Side-chain changes in a minibinder against a short chain dehydrogenase

The target is a short chain dehydrogenase from Pseudomonadota: MNNAGIFDPADGAPGAASIGAVRRVMEVNFIGALAMTQAMLPLLRKSPAARIVNLSSSLGSLALNGDSSSTYYAQQFIGYNASKAAMNMLTVQLHEALKSDGVKVNSVSPGFVKTDLTGYGTMSPEGGARLPVHFALHAGESGLFVEPDGRSPW

The starting minibinder has 67 residues: MKKYLVPMSGGNTVFAFEGSDEVYEEALRIQEEVEEKIAERFGYDFEADKKLKEFNEVLERLLEEEQ

Folding the sequences together gives this model.
Amino acid sequence: MNNAGIFDPADGAPGAASIGAVRRVMEVNFIGALAMTQAMLPLLRKSPAARIVNLSSSLGSLALNGDSSSTYYAQQFIGYNASKAAMNMLTVQLHEALKSDGVKVNSVSPGFVKTDLTGYGTMSPEGGARLPVHFALHAGESGLFVEPDGRSPW
Amino acid sequence: MKKYLVPMSGGNTVFAFEGSDEVYEEALRIQEEVEEKIAERFGYDFEADKKLKEFNEVLERLLEEEQ
């Protein structure tokens, strides 16, 4: 797991992934976030300088998934990756809906955090939490998709 | 006014608010209510997911250091 939502070991390439695993990942990572956001909206709109950080992943980048030179190209976890692409759409639409309220909304990837499930990450859990904390407390911008190395393509 | 951070147990969103202790308590009440429905509806046990729990604990610790 890369510290952004849940991951299911039965997830995988589109032709092989368990449909049940994909459904559960989408329900928790995306639908759960949407439901919570809707419930929090009245408080967010009233709060001065409110911020939303949607924990996303470069695995959710459509551009990187389609680029054979990217390190993300071979990591085919259709449920997880789709859930993070959906989180990115949530950021885009929330940013537009809430900018007149002064609410800042960003998709933030913690980076490639090494976990027991994936084994791919090179960043500690503490390292992966730094960018999300920074954006939650201090972000001056809104509508961005970022990772520790900077802007990420959608 | 104080700044409050409310991370979802699922590690998918963090909300930041500024307000009174009453605003924070309301945000926590909303979080608990919604997450209970998510857990019930989707059958996911956030407390059993050790890696999400570890990440959320790190996130909370870093947030406390910033405040």

At the site, the binder's second strand pairs with the target strand running from Arg51 to Leu55. Its first helix lies along the target helix bearing Met36 and Met40, and its second meets the target helix bearing Ala129, Val133 and Leu137.

All structures and binding outcomes here are computer predictions, not measurements. Each candidate is made from, and compared with, the best design so far, called the template.

What does serine in place of Glu18, on the binder's second strand, do? Prediction: the candidate ranks about the same and is not kept. Either residue hydrogen bonds to the target's Ser47 through its backbone, which may be why the side chain matters little.

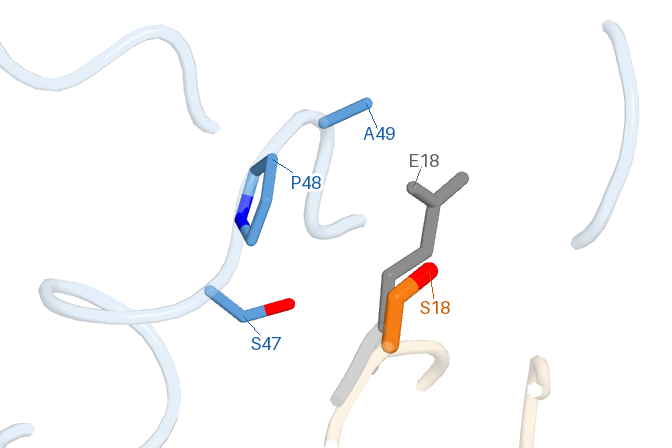
Serine (orange) in place of Glu18 (gray), with the target's Ser47, Pro48 and Ala49 in blue. Throughout, dashed lines are the polar contacts of just the one model drawn; the text goes by what most predictions agree on, which may be fewer bonds.

What about glutamine in place of Arg61, on the binder's second helix? Prediction: the calculation has no real preference, so arginine stays. A salt bridge to the target's Glu126 dwindles to a glancing contact, suggesting that this charge pair contributes little.

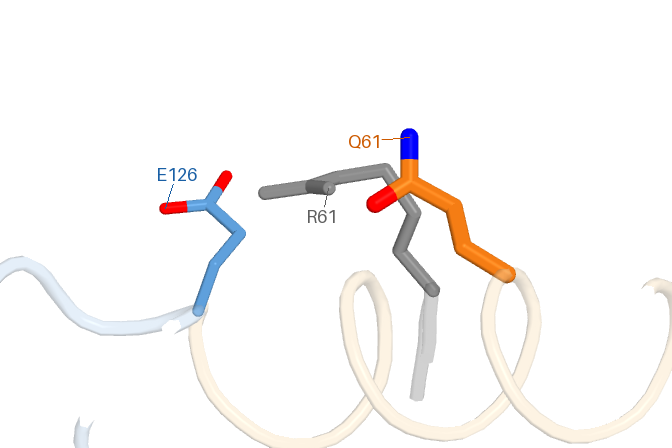
Glutamine in place of Arg61, beside the target's Glu126.

How does valine in place of Leu63, on the same helix, fare? Prediction: the modelled interface holds level, and the template stands. The smaller hydrophobic side chain still rests against the target's Leu137.

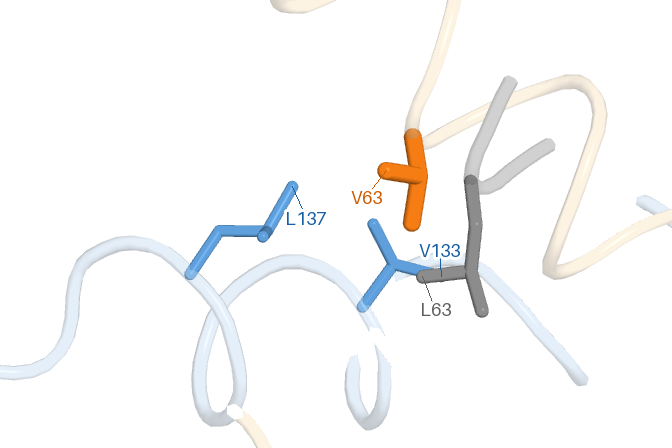
Valine in place of Leu63, with the target's Val133 and Leu137.

And alanine in place of Val58, also on that helix? Prediction: the modelled interface improves, and this becomes the template. Valine contacts the target's Glu126 and Ala129, whereas alanine sits against Pro125 and Glu126. The binder's Phe55 now reaches the target's Pro110, and its Leu59 reaches the target's Ala129, so less bulk may let the neighbors settle closer.

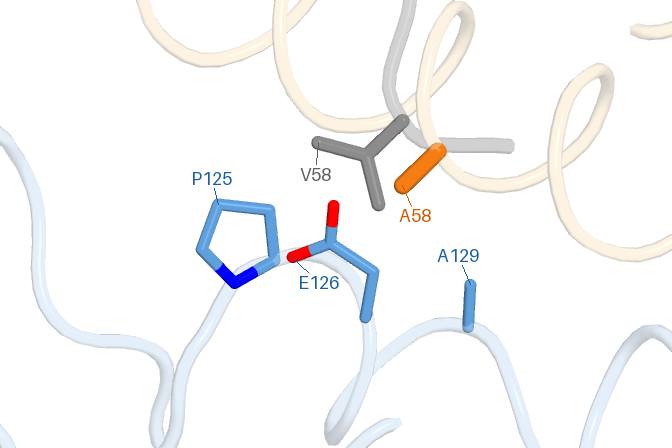
Alanine in place of Val58, with the target's Pro125, Glu126 and Ala129.

What comes of lysine in place of Gln31, on the binder's first helix? Prediction: this is a better predicted binder, and lysine is carried forward. Both side chains lie against the target's Met36, so the contacts do not explain the gain.

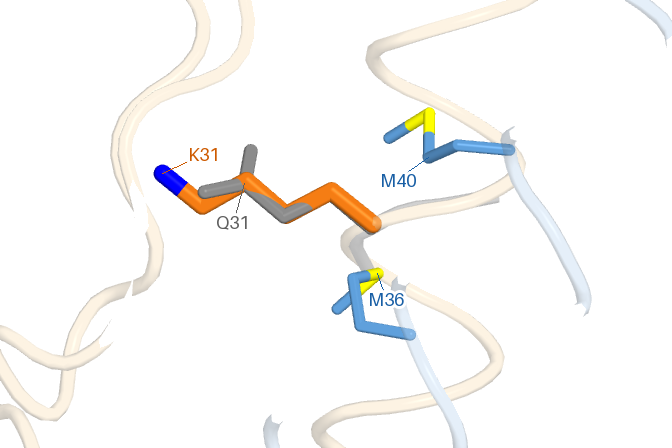
Lysine in place of Gln31, near the target's Met36 and Met40.

What happens with aspartate in place of Leu5, on the binder's first strand? Prediction: the ranking hardly moves, and leucine stays. Leucine packs against the target's Leu137, which aspartate only grazes. Several nearby contacts rearrange, and this hydrophobic contact appears dispensable.

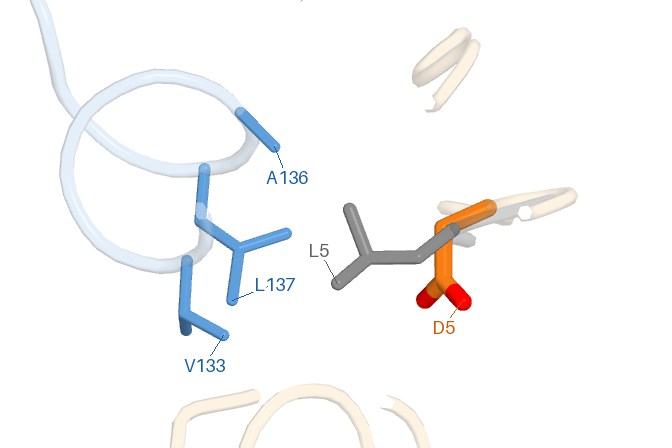
Aspartate in place of Leu5, with the target's Val133, Ala136 and Leu137.

How about glycine in place of Asn12, in the loop before the binder's second strand? Prediction: it is expected neither to help nor to hurt, and is not kept. Asparagine's hydrogen bonds to the backbone of the target's Val28 and Asn29 disappear, along with its contact with Ala33. The backbone bond to the target's Leu55 survives and may matter more.

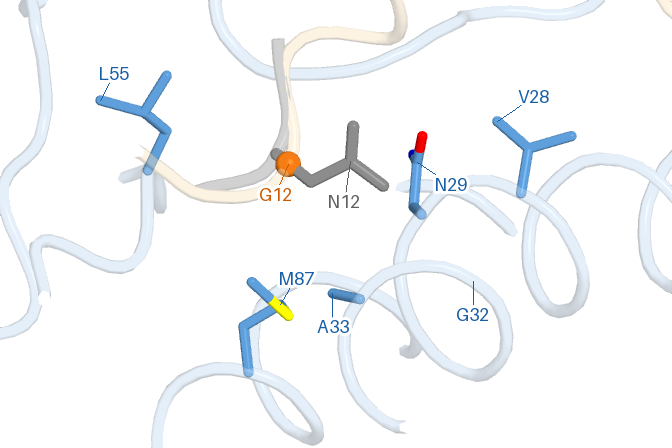
Glycine in place of Asn12, with target residues including Val28, Asn29, Ala33 and Leu55.

What follows from valine in place of Leu52, valine in place of Phe55 and glycine in place of Arg61, all on the binder's second helix? Prediction: the modelled interface deteriorates, and all three are dropped. The binder's Phe55 spans the target's Asn3, Leu55, Pro110, Gly128 and Ala129, while valine there makes no lasting contact. The other two positions only brush the target to begin with. Losing the ring is a plausible cause, but it is not tested alone, and glycine can also loosen a helix.

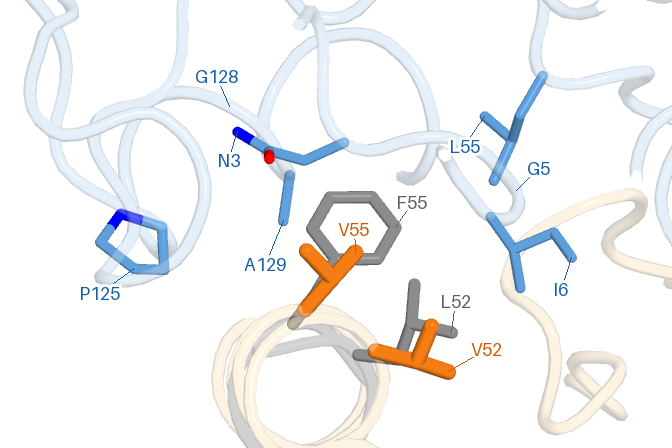
Valines in place of Phe55 and Leu52, with target residues including Asn3, Gly5, Leu55, Gly128 and Ala129.

What does tyrosine in place of Gly11, in the loop between the binder's strands, do? Prediction: the candidate ranks lower, so glycine stays. Glycine's backbone hydrogen bond with the target's Gly5 is lost, and tyrosine merely skims Ala4, Gly5 and Leu55. The binder's Asn12 also loses its bond to the target's Asn29. The loop may need glycine's small size or backbone freedom.

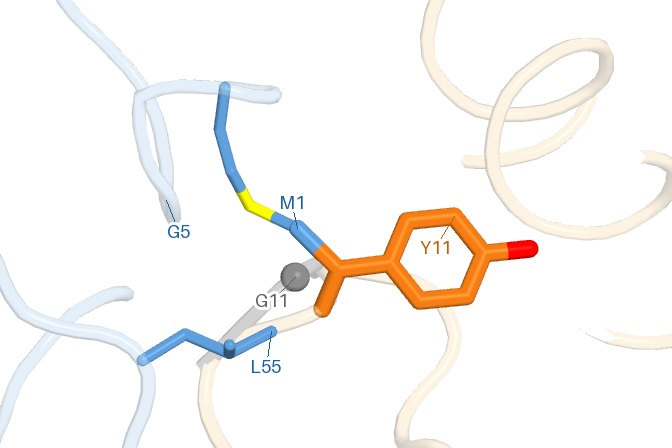
Tyrosine in place of Gly11, with the target's Met1, Gly5 and Leu55.

How does phenylalanine in place of Leu63, on the binder's second helix, fare? Prediction: it is favored by the calculation and joins the template. The ring keeps leucine's contact with the target's Leu137 and adds Val133, so it may cover this hydrophobic patch more fully than leucine or valine. Shifts elsewhere could also count: the binder's Glu18 gains hydrogen bonds to the target's Ser47 and Ala49, while its Glu66 loses one to the target's His138.

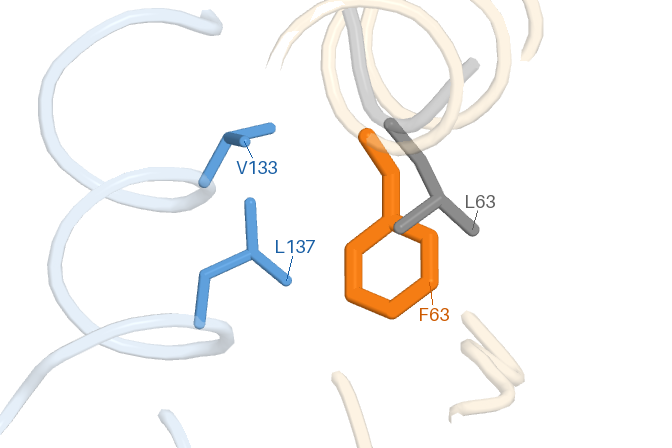
Phenylalanine in place of Leu63, with the target's Val133 and Leu137.

What if the binder takes phenylalanine in place of Leu5, tyrosine in place of Gly11 and phenylalanine in place of Tyr44? Prediction: it is a far poorer predicted binder and is set aside. Position 5 loses its faint touch on the target's Ala136, and loop position 44 still meets the target's Ile6. Tyrosine 11 presses against the target's Ala4 and Leu55 and this time keeps the Gly5 bond. Having ranked lower alone, it is a suspect, but loss of that bond cannot be the reason here, and the larger drop cannot be assigned to one change.

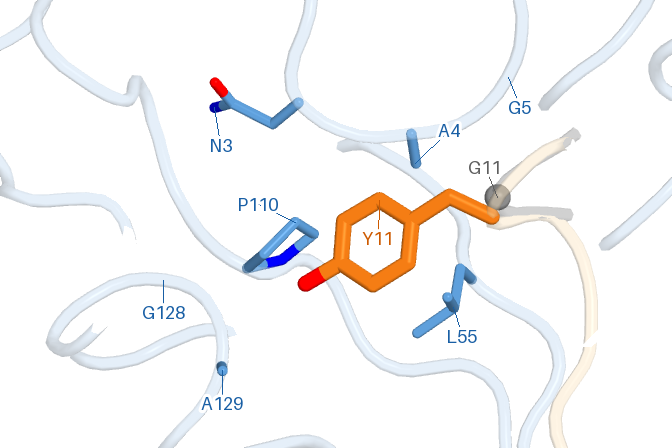
Tyrosine in place of Gly11, with target residues including Ala4, Gly5 and Leu55.

What about asparagine in place of Leu59, on the binder's second helix? Prediction: the change is expected to hurt, and leucine remains. Both residues contact the target's Ala129 and Val133. These nonpolar side chains offer an amide no hydrogen bonds in return for the water it sheds, which probably makes leucine the better match.

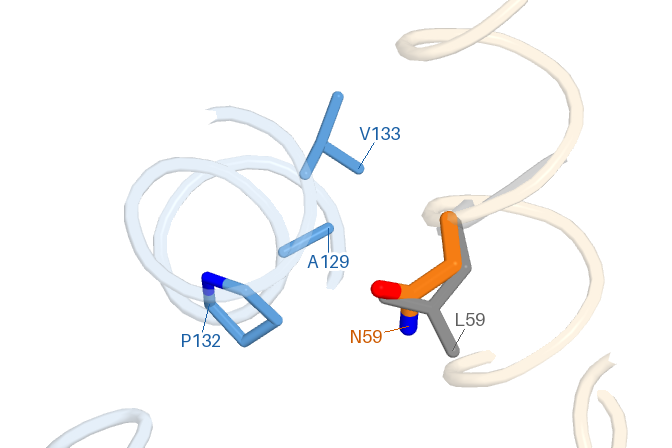
Asparagine in place of Leu59, with the target's Ala129, Pro132 and Val133.

What does valine in place of the binder's Leu52 do alone? Prediction: it ranks level with the template and is not adopted. Leucine grazes the target's Gly5 and Ile6, and valine grazes Asn3 and Gly5. This points toward positions 55 and 61 for the earlier decline with three changes on this helix.

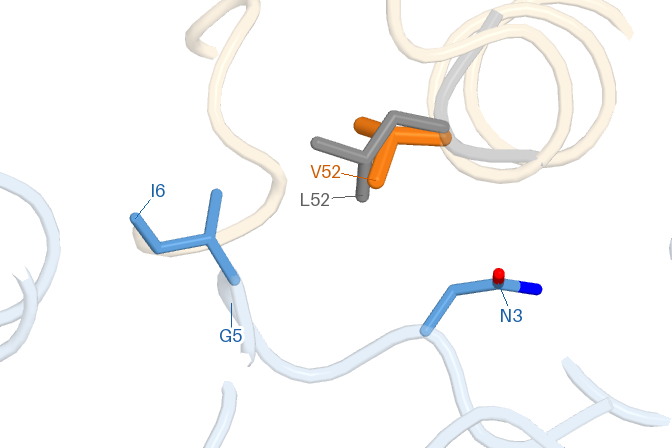
Valine in place of Leu52, near the target's Asn3, Gly5 and Ile6.

And glutamine in place of Lys31, restoring the binder's starting residue? Prediction: the modelled interface is essentially unchanged, and lysine stays. Contact with the target's Met36 persists either way. Lysine's earlier advantage does not show in this template, so it may depend on context.

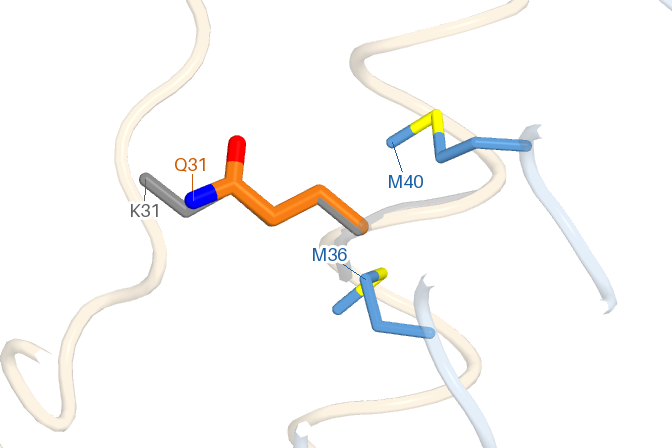
Glutamine in place of Lys31, near the target's Met36 and Met40.

How does arginine in place of Val14, on the binder's second strand, fare? Prediction: the two rank about equally, so valine remains. Both keep the backbone bond to the target's Val53 and lean on its Leu55, while the adjoining binder loop trades some contacts for others. Arginine's hydrocarbon stem may stand in for valine.

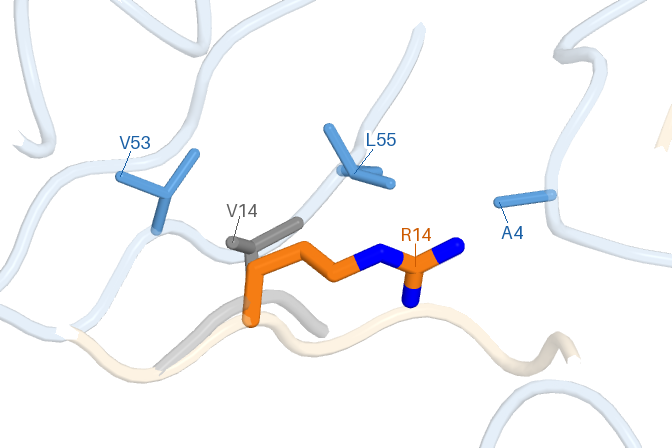
Arginine in place of Val14, with the target's Ala4, Val53 and Leu55.

What comes of valine in place of Ala16, further along that strand? Prediction: the calculation is indifferent, and the template stands. Valine keeps the backbone bond to the target's Arg51 and the contact with Ala136, and adds packing against Arg51. The binder's Glu18 loses its hold on the target's Ala49, possibly offsetting that addition.

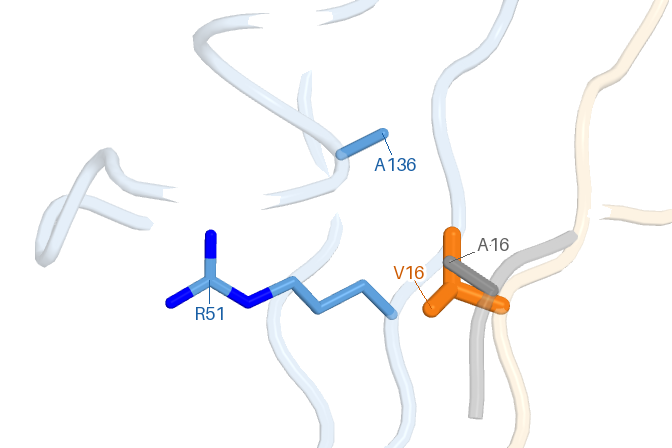
Valine in place of Ala16, with the target's Arg51 and Ala136.

What about glutamine in place of Glu18, on the same strand? Prediction: there is no appreciable difference, and glutamate stays. The backbone now bonds to the target's Pro48 instead of Ser47 and Ala49, while packing against Pro48 and Ala49 continues. As with serine, the charge seems unnecessary.

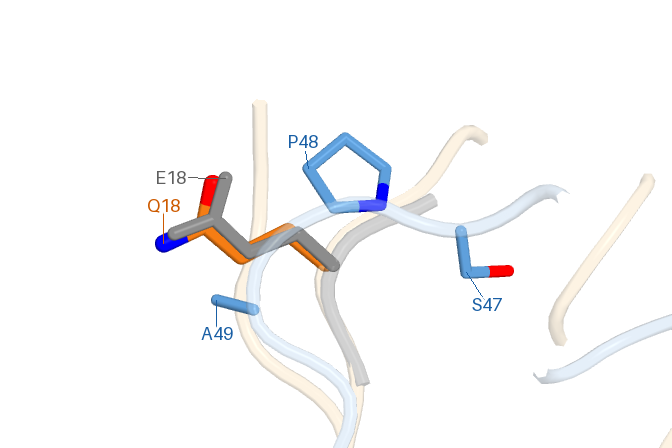
Glutamine in place of Glu18, with the target's Ser47, Pro48 and Ala49.

What if the binder takes phenylalanine in place of Ala16, serine in place of Phe42 and phenylalanine in place of Glu54? Prediction: the candidate ranks higher, and all three enter the template. On the strand, the new ring reaches beyond the target's Ala136 to Ala50, Arg51 and Leu137, with the backbone bond intact. Positions 42 and 54, on the first and second helices, keep their respective target partners, Glu27 and Pro125. Broader packing at 16 is an appealing explanation, but none of these changes is tested alone.

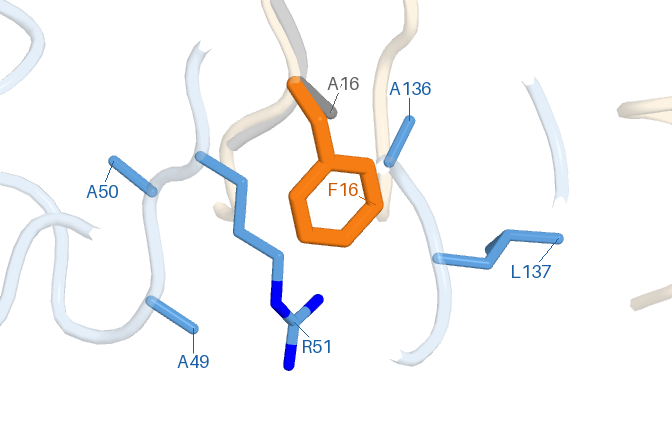
Phenylalanine in place of Ala16, with the target's Ala49, Ala50, Arg51, Ala136 and Leu137.

What does isoleucine in place of Gly10, in the loop between the binder's strands, do? Prediction: it is disfavored by the calculation, and glycine stays. Glycine only brushes the target's Gly5 and Ile6, whereas isoleucine forms a backbone bond with Gly5 and meets Val28. However, the binder's Asn12 loses packing against the target's Asn29 and Ala33, and its Phe16 loses the target's Ala50. A branched side chain may distort the loop at a cost the new contacts do not repay.

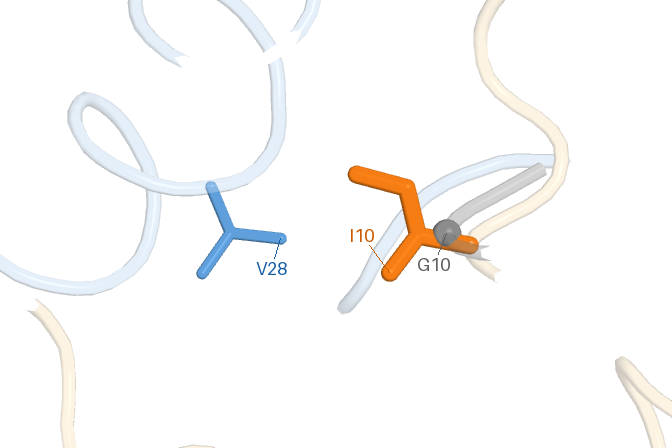
Isoleucine in place of Gly10, beside the target's Val28.

The best design overall carries Phe16, Lys31, Ser42, Phe54, Ala58 and Phe63. It is a far better predicted binder than the start, and its interface is modelled with confidence.

Its sequence is: MKKYLVPMSGGNTVFFFEGSDEVYEEALRIKEEVEEKIAERSGYDFEADKKLKFFNEALERLFEEEQ

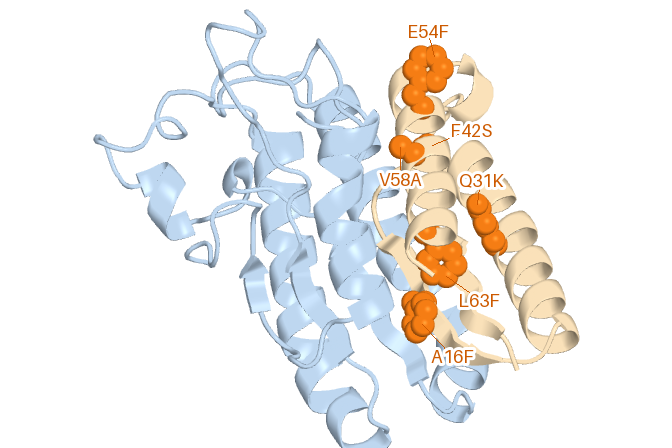
The whole final complex, with the target pale blue, the binder pale orange and side chains that differ from the start as orange spheres.

The predictions favor a binder that pairs backbone to backbone with the target's strand, through binder positions 12, 14 and 16, and packs hydrophobic side chains on either side. On one side, the binder's Phe15, Phe17, Ile30 and Val34 cover the target surface around Met36, Met40 and Leu43, although these positions are never varied. On the other, facing the target helix from Pro125 to Leu137, the calculation prefers a small residue at binder position 58, leucine over asparagine at 59, and phenylalanine at 63. Rings at binder positions 16 and 55 also pack broadly, though their support comes from combined changes.

The predictions argue against bulky replacements for the binder's Gly10 and Gly11, a polar residue at 59 and, less certainly, shrinking its Phe55. Binder positions 5, 12, 14, 18, 52 and 61 tolerate the single changes tried, so well-fitted nonpolar packing and a glycine-rich loop appear to matter more to predicted binding than the salt bridge and side-chain hydrogen bonds tested here.